Designing a minibinder against Cmr5

The surface this binder covers is mostly helical, with nonpolar and small polar side chains interspersed among charged ones. It belongs to Cmr5, a CRISPR type III-B/RAMP module-associated protein from Armatimonadota.

Target sequence: MKTRAQQDMELALKLVQQVAEKYPNQDDKPRKIYGGLCHSFPVLVRTCGLCQALAFLEDKATTEKSEDERADAHRLLLDHIAKIMSKEDRGSLMATVRGGSALDYLHYTRRILSVWIYFKRFAVSILKVKNAQEAQSDAGET

Starting minibinder, 73 residues: SAAEAAEVAEMRRRLRNSPEFSRQFWNAAERFFHRRYYGGEGADADADDSEEGVYRELLRLALRLLREFLRRQ

The two are predicted to dock like this:
Amino acid sequence: MKTRAQQDMELALKLVQQVAEKYPNQDDKPRKIYGGLCHSFPVLVRTCGLCQALAFLEDKATTEKSEDERADAHRLLLDHIAKIMSKEDRGSLMATVRGGSALDYLHYTRRILSVWIYFKRFAVSILKVKNAQEAQSDAGET
Amino acid sequence: SAAEAAEVAEMRRRLRNSPEFSRQFWNAAERFFHRRYYGGEGADADADDSEEGVYRELLRLALRLLREFLRRQ
């Protein structure tokens, strides 16, 4: 029997590995953008709340077809958030978040952010998209 | 603080209810994150890159945009 933490880590690992497989070159623009989003998303949620943070991602995922690479990264992240929420696609994700009670909304936010610890870690270790927070953690291990 | 919490609540309300404010915030936030994670050189060497530091900077930007938006009303 796996713990919740083990399940969350395995899910994040699977999803981030899919990005590395789809974009195997570290210089692939969608890979770099996705990794940056892994770092910026929890900040955006804290600033404007989950619903608005997701709306921002959805807007970028469906807008400006001439910037397909950026839209691809936003679509991937939304699809992965949908999987955290056990939803088929980003449409179902958005309907769930918009339709929930205040208590549901709090639970969705906590659920996503708890898994997100692993997304940030794997953005660094698998995608090689760095963040200054990771440097601080490494220094504290000596 | 209670005052900051009230300001944050107002900012979030305008994000829901004002397409103009929402557009201004999203444009600013996109530039903010782009500078930090994608193509911005380390132009701000004094920037706090911890998650808490990034949050505080974005929040300050958001509240400045809110105050400017409200003045124009």

All structures and binding effects described here are computed, not measured. Each round makes one or more replacements in the working design, the best binder so far, and is judged against it.

Round 1. With Leu15Ile/Glu51Tyr/Val54Tyr/Tyr55Gln, would you expect a stronger or weaker binder? Result: Far weaker, by prediction. In the starting binder, Leu15 rests against target Cys48 and Gln52. On helix 3, Glu51 forms a salt bridge with target Lys120, Val54 meets target Val43, and Tyr55 covers target Arg46 and Thr47. The variant has no reliable bound position, so its contacts are unknown. Lost charge at 51, crowding at 54 or the missing ring at 55 could each contribute. The starting design stays.

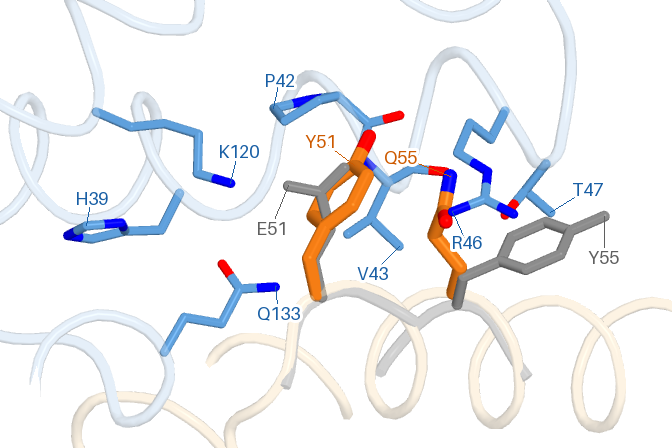
Glu51Tyr and Tyr55Gln are overlaid on the earlier pose near target Pro42, Arg46, Thr47 and Lys120, with old side chains gray, new ones orange and target residues blue. Throughout, dashed lines are the polar contacts of just the one model drawn; the discussion ignores those that don't recur across predictions.

Round 2. Would Phe25Gly/Ala62Val make the binder better? Result: Probably not; predicted binding is much worse. Binder Phe25, on helix 2, lies against target Thr47, which binder Ala62 only grazes from helix 3. The variant cannot be placed with confidence. Glycine removes the aromatic ring and tends to loosen helices, a plausible cause, though this round cannot separate the replacements. Neither is kept.

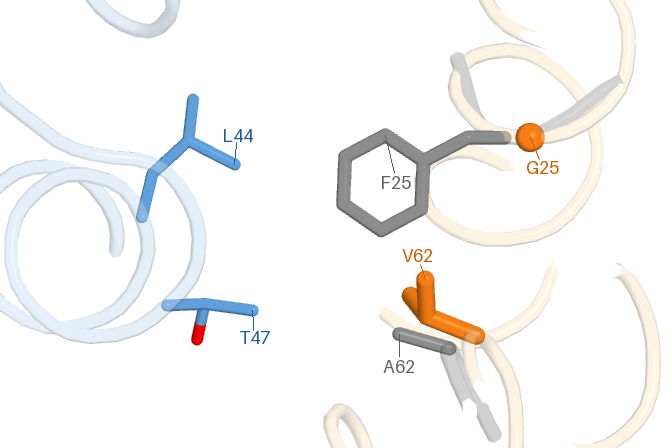
Phe25Gly and Ala62Val are overlaid on the earlier pose beside target Leu44 and Thr47.

Round 3. Is binding preserved in the Glu52Asp variant? Result: Yes, predicted binding is essentially preserved. On binder helix 3, Glu52 forms a salt bridge with target Arg46, and aspartate does the same despite being one carbon shorter. Arginine's long, flexible side chain may accommodate either acid. With nothing gained, Glu52 stays.

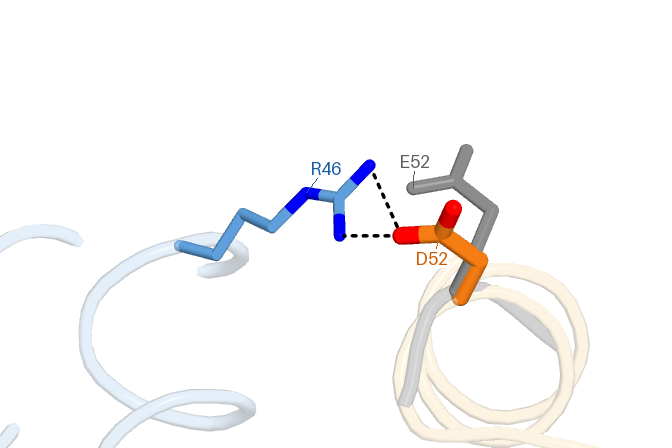
Glu52Asp is shown with target Arg46.

Round 4. How does the Ser22Arg/Leu58Phe variant bind compared with the working design? Result: It is predicted to bind more tightly. On helix 3, binder Leu58 contacts target Val43 and Thr47; phenylalanine keeps both and reaches Leu44 too. On helix 2, binder Ser22 has no stable partner, and arginine only brushes target Gln52. Elsewhere, binder Tyr55 gains target Val43, while binder Trp26 loses Gln52. Fuller coverage of a nonpolar patch by the larger ring is a likely explanation, but neither replacement is tested alone. Both enter the working design.

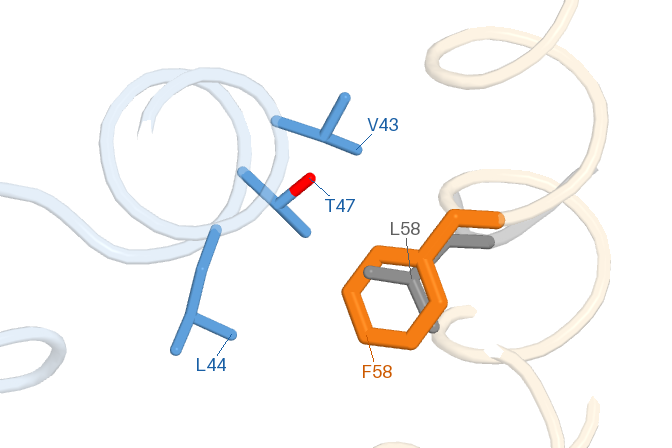
Leu58Phe is shown with target Val43, Leu44 and Thr47.

Round 5. What does Asp49Arg do to affinity for the target? Result: It leaves computed affinity about the same. Asp49, in a binder loop, only skims target Gln133. Arginine lies along target Ala132 and Gln136, and its backbone forms a hydrogen bond with that of Gln133. The added contacts bring no evident benefit, perhaps because ordering a flexible side chain has its own cost. Asp49 remains.

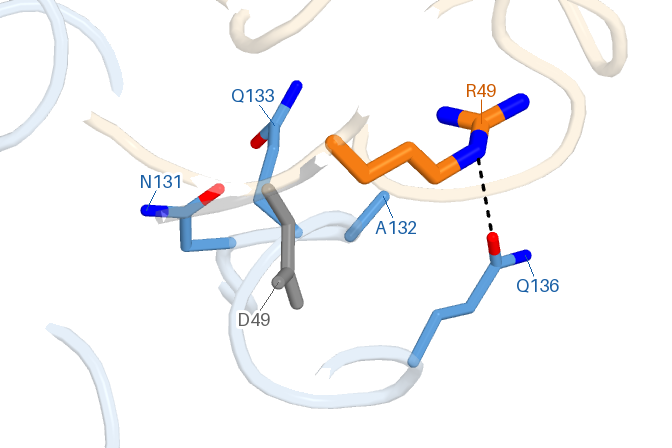
Asp49Arg is shown with target Asn131, Ala132, Gln133 and Gln136.

Round 6. Would dropping Trp26Phe from the panel mean missing a better binder? Result: Yes; it is predicted to bind better. At this point either ring, projecting from binder helix 2, sits against target Ala55, Phe56 and Asp59. What changes is next door, where binder Asn27 gains a hydrogen bond to target Lys60. The smaller ring may let the helix settle more comfortably against the target. This single replacement earns the credit and is carried forward.

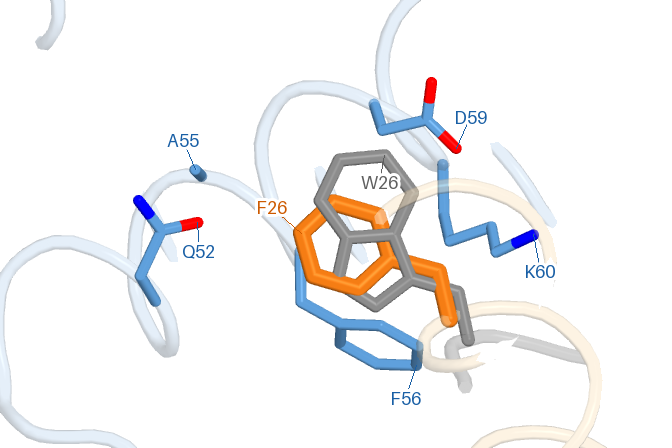
Trp26Phe is shown with target Ala55, Phe56, Asp59 and Lys60.

Round 7. Would you call the Phe26His/Asp49Asn variant a stronger or weaker binder? Result: Neither; modelled binding is comparable. Binder His26 keeps target Phe56 and Asp59 and adds a hydrogen bond to the latter, but gives up Ala55. Binder Asp49 now rests on target Gln133; asparagine extends to Ala132 and Gln136, with hydrogen bonds to Gln136 and the Gln133 backbone. Binder Val54 loses its packing against target Val43. New polar bonds may merely offset lost packing, since polar groups must shed water to pair. The working design is unchanged.

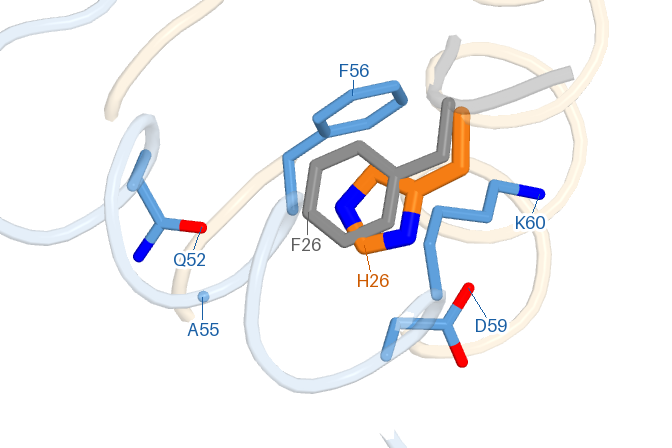
Phe26His is shown with target Ala55, Phe56 and Asp59.

Round 8. Would Phe25Tyr/Glu51Leu improve the binder? Result: Probably not; it looks far worse in prediction. Binder Phe25 now nestles against target Leu44 and Cys48. Tyrosine keeps Cys48 and hydrogen-bonds to target Thr47, but leaves Leu44. Leucine at binder position 51 trades the salt bridge to target Lys120 for contact with Pro42. Although binder Leu15 gains target Cys48, binder Phe26 loses target Ala55 and Asp59, and binder Asn27 loses its bond to Lys60. The hydroxyl may displace helix 2, and the lost charge pair may add to the damage. Neither replacement is kept.

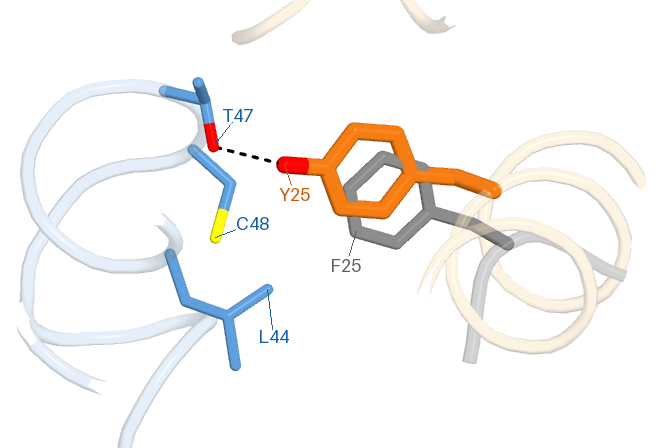
Phe25Tyr is shown with target Leu44, Thr47 and Cys48.

Round 9. Is binding preserved with Arg16Lys/Glu30Asp/Tyr38Phe/Ala62Val? Result: Yes, it is expected to be much the same. Binder positions 16 and 62 stay in marginal contact with target Gln52 and Thr47, respectively. Binder Asp30 still leans on target Phe56 and Lys60 and pairs with Arg70, but loses the Lys60 salt bridge. Binder Phe38 keeps target Lys32 and Ile33, losing Gly36 and the hydrogen bond to Arg70. Binder His34 gains contact with Arg70, while Asn27 loses its bond to target Lys60. These polar links seem negotiable, and the tolerance of Val62 here points toward glycine as the trouble in round 2. Nothing is carried forward.

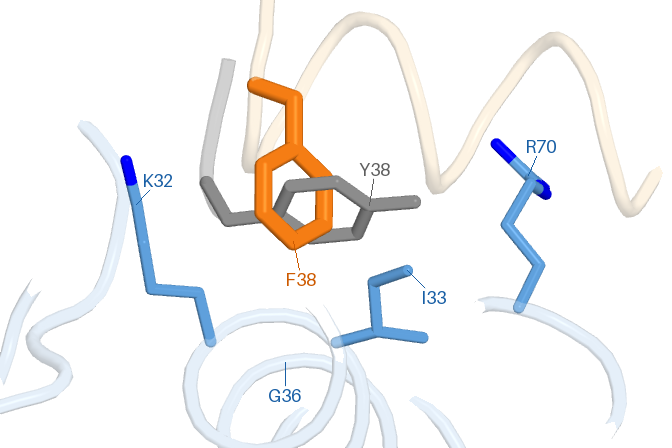
Tyr38Phe is shown with target Lys32, Ile33, Gly36 and Arg70.

Round 10. How does Glu30Gln/Arg36Lys/Tyr38Glu/Glu41Arg compare with the working design? Result: It binds more tightly in the prediction. Binder Gln30 keeps the packing against target Phe56 and Lys60 but gives up the salt bridges to Lys60 and Arg70. In the binder loop, Glu38 forms a salt bridge with Arg70 where tyrosine offers a hydrogen bond, retaining target Ile33 but not Lys32 or Gly36. Binder Lys36 only grazes target Ala132, losing a backbone hydrogen bond, and position 41, previously free, now brushes target Gln136 and Ala139. Moving the acid may suit Arg70, but the contacts alone do not explain the gain. All four replacements join the working design.

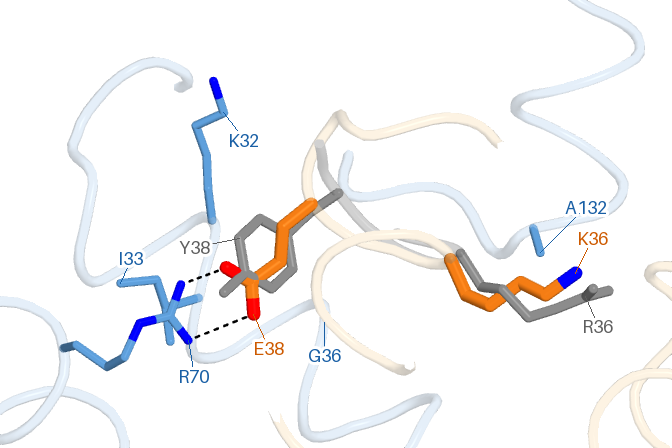
Tyr38Glu and Arg36Lys are shown with target Lys32, Ile33, Gly36, Arg70 and Ala132.

Round 11. What does Leu59Thr do to affinity? Result: Predicted affinity hardly moves. On binder helix 3, both leucine and the smaller, more polar threonine make only glancing contact with target Thr47, so there is probably little interaction to gain or lose. Leu59 stays.

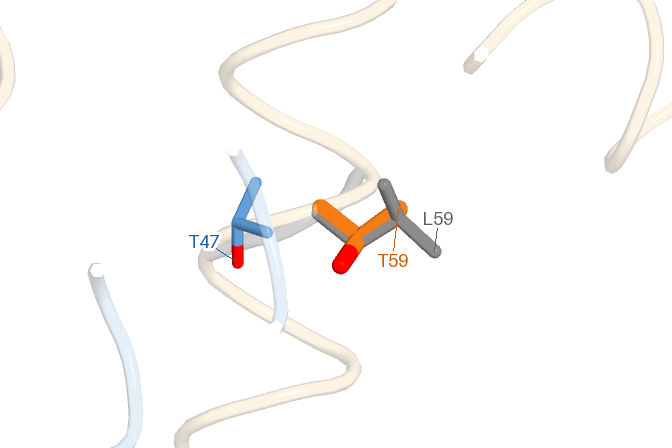
Leu59Thr is shown with target Thr47.

Round 12. If we left out Arg41Tyr, would we miss a better binder? Result: No, it is predicted to bind about the same. In the binder loop, Arg41 just reaches target Gln136 and Ala139, while tyrosine finds no lasting partner. This suggests that the arginine's light contacts contribute little to the gain in round 10. The working design retains Arg41.

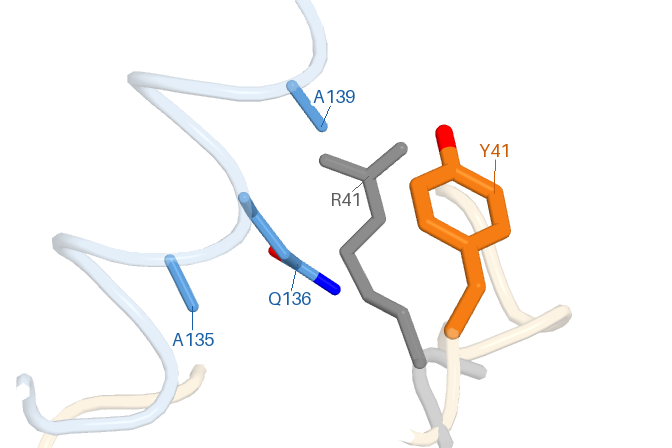
Arg41Tyr is shown with target Ala135, Gln136 and Ala139.

Round 13. Would Tyr37Trp/Asp49Arg/Glu51Asp/Val54Thr give a stronger or weaker binder? Result: Weaker, as modelled. At the end of helix 2, binder Tyr37 spans target Gly36, His39, Ser40, Asn131 and Ala132; tryptophan holds only Gly36 and Asn131. Binder Arg49 keeps target Gln133 but loses the backbone bond to it and the Ala132 contact that Asp49 now makes. Binder Asp51 preserves the salt bridge to target Lys120, Thr54 remains marginal, and Tyr55 loses target Val43. A poor fit of the bulkier ring is plausible, though the blame may be shared. None is kept.

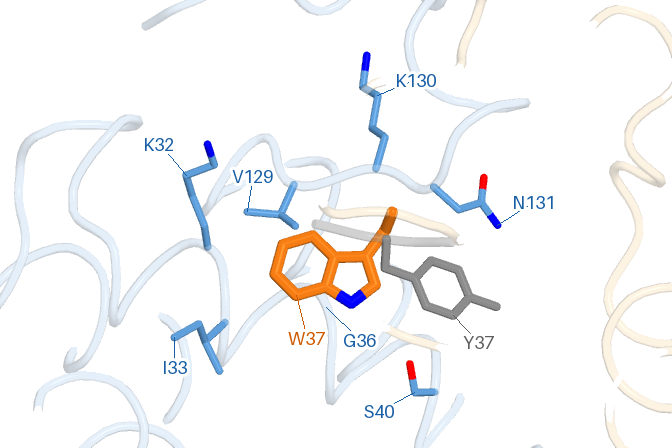
Tyr37Trp is shown with target Gly36, Ser40 and Asn131.

Round 14. Would Ser50Trp/Phe58Leu make a better binder? Result: Probably not; computed binding is far poorer. Binder Ser50, in a loop, scarcely reaches target Gln133, while Phe58 covers target Val43, Leu44 and Thr47. No trustworthy bound arrangement emerges for the variant. Since the starting design docks with Leu58, bulky Trp50 is a reasonable suspect, perhaps compounded by thinner packing at 58. The working design stands.

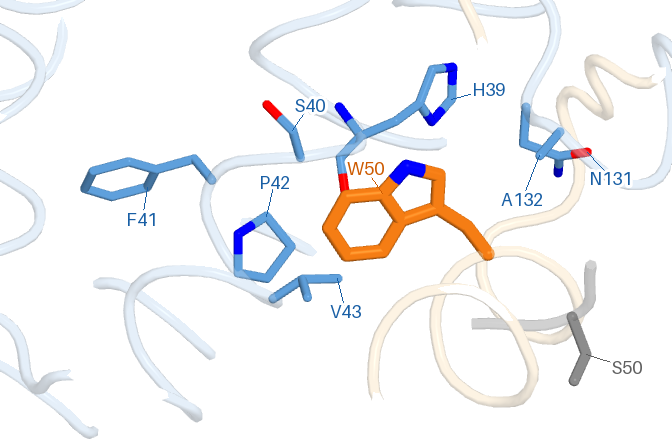
Ser50Trp is overlaid on the earlier pose near target His39, Pro42, Val43 and Ala132.

Round 15. Is binding preserved with Phe33Asp/Arg41Tyr/Gly42Asn/Glu51Ala? Result: No, predicted binding falls sharply. Binder Phe33, on helix 2, covers target Ser40, Val43 and Leu44, and Glu51 pairs with target Lys120. Binder Gly42 has no regular partner, and Arg41Tyr alone is neutral. The variant's placement is too uncertain to read, but putting a charge against a largely nonpolar patch and removing a salt bridge are both likely costs. All four are set aside.

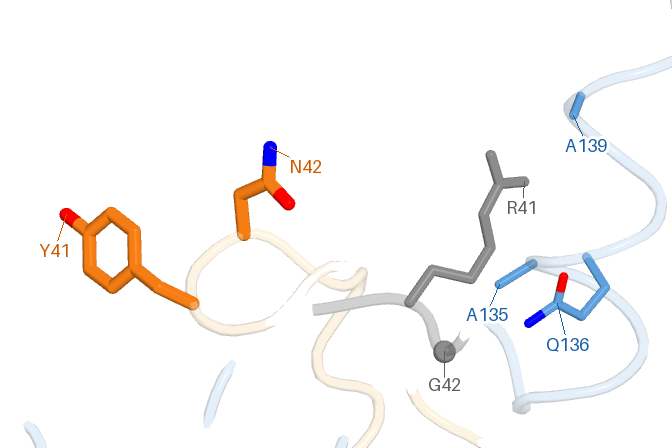
Arg41Tyr and Gly42Asn are overlaid on the earlier pose near target Ala135, Gln136 and Ala139.

Round 16. How does the Val8Met variant bind relative to the working design? Result: About equally well, by prediction. On helix 1, binder Val8 skims target Thr47, and the longer methionine also reaches Arg46, just as lightly. Binder Asp49 loses its packing against target Gln133. Position 8 seems too peripheral for the extra length to matter, and valine stays.

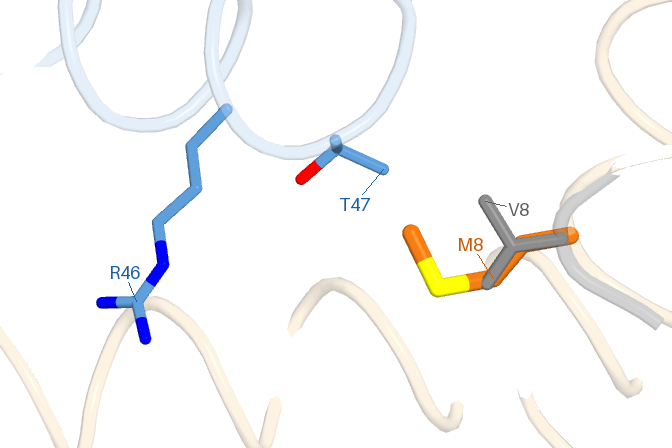
Val8Met is shown with target Arg46 and Thr47.

The best design overall comes from round 10. It carries Ser22Arg/Trp26Phe/Glu30Gln/Arg36Lys/Tyr38Glu/Glu41Arg/Leu58Phe, has a confidently modelled interface, and is predicted to be far better than the start.

Final sequence: SAAEAAEVAEMRRRLRNSPEFRRQFFNAAQRFFHRKYEGGRGADADADDSEEGVYREFLRLALRLLREFLRRQ

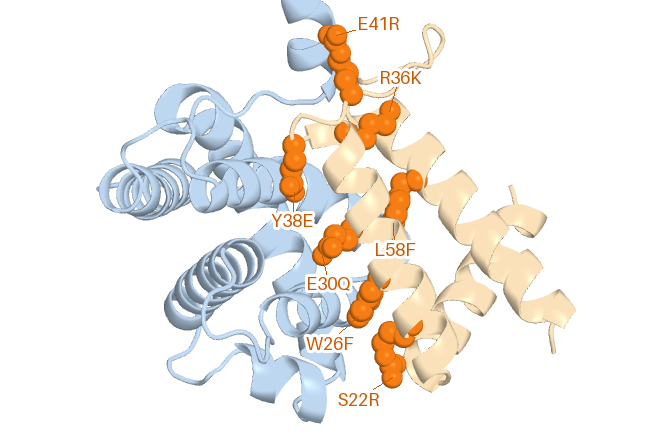
The final complex shows the target in pale blue and the binder in pale orange, with side chains that differ from the start as orange spheres.

What, then, does this target want? The predictions favor nonpolar rings over target Val43, Leu44, Thr47 and Cys48, supplied by binder Phe25, Phe33, Tyr55 and Phe58. Against target Ala55, Phe56 and Asp59, they prefer phenylalanine to tryptophan at binder position 26, the only gain traced to a single replacement. Binder Tyr37 spans the surface from target Gly36 to Ala132. Helix 1 adds packing from Met11 and Leu15, with hydrogen bonds from Arg12 to the backbone of target Arg46 and Thr47.

Around this core, the favored design sets acids against the target's basic residues: binder Glu38 with Arg70, Glu51 with Lys120, and Glu52, or equally aspartate, with Arg46. Single replacements at binder positions 8, 41, 49 and 59 offer little. The predictions argue against glycine or tyrosine at 25, aspartate at 33, tryptophan at 37 or 50, and loss of the acid at 51, although each of these warnings comes from replacements made in combination.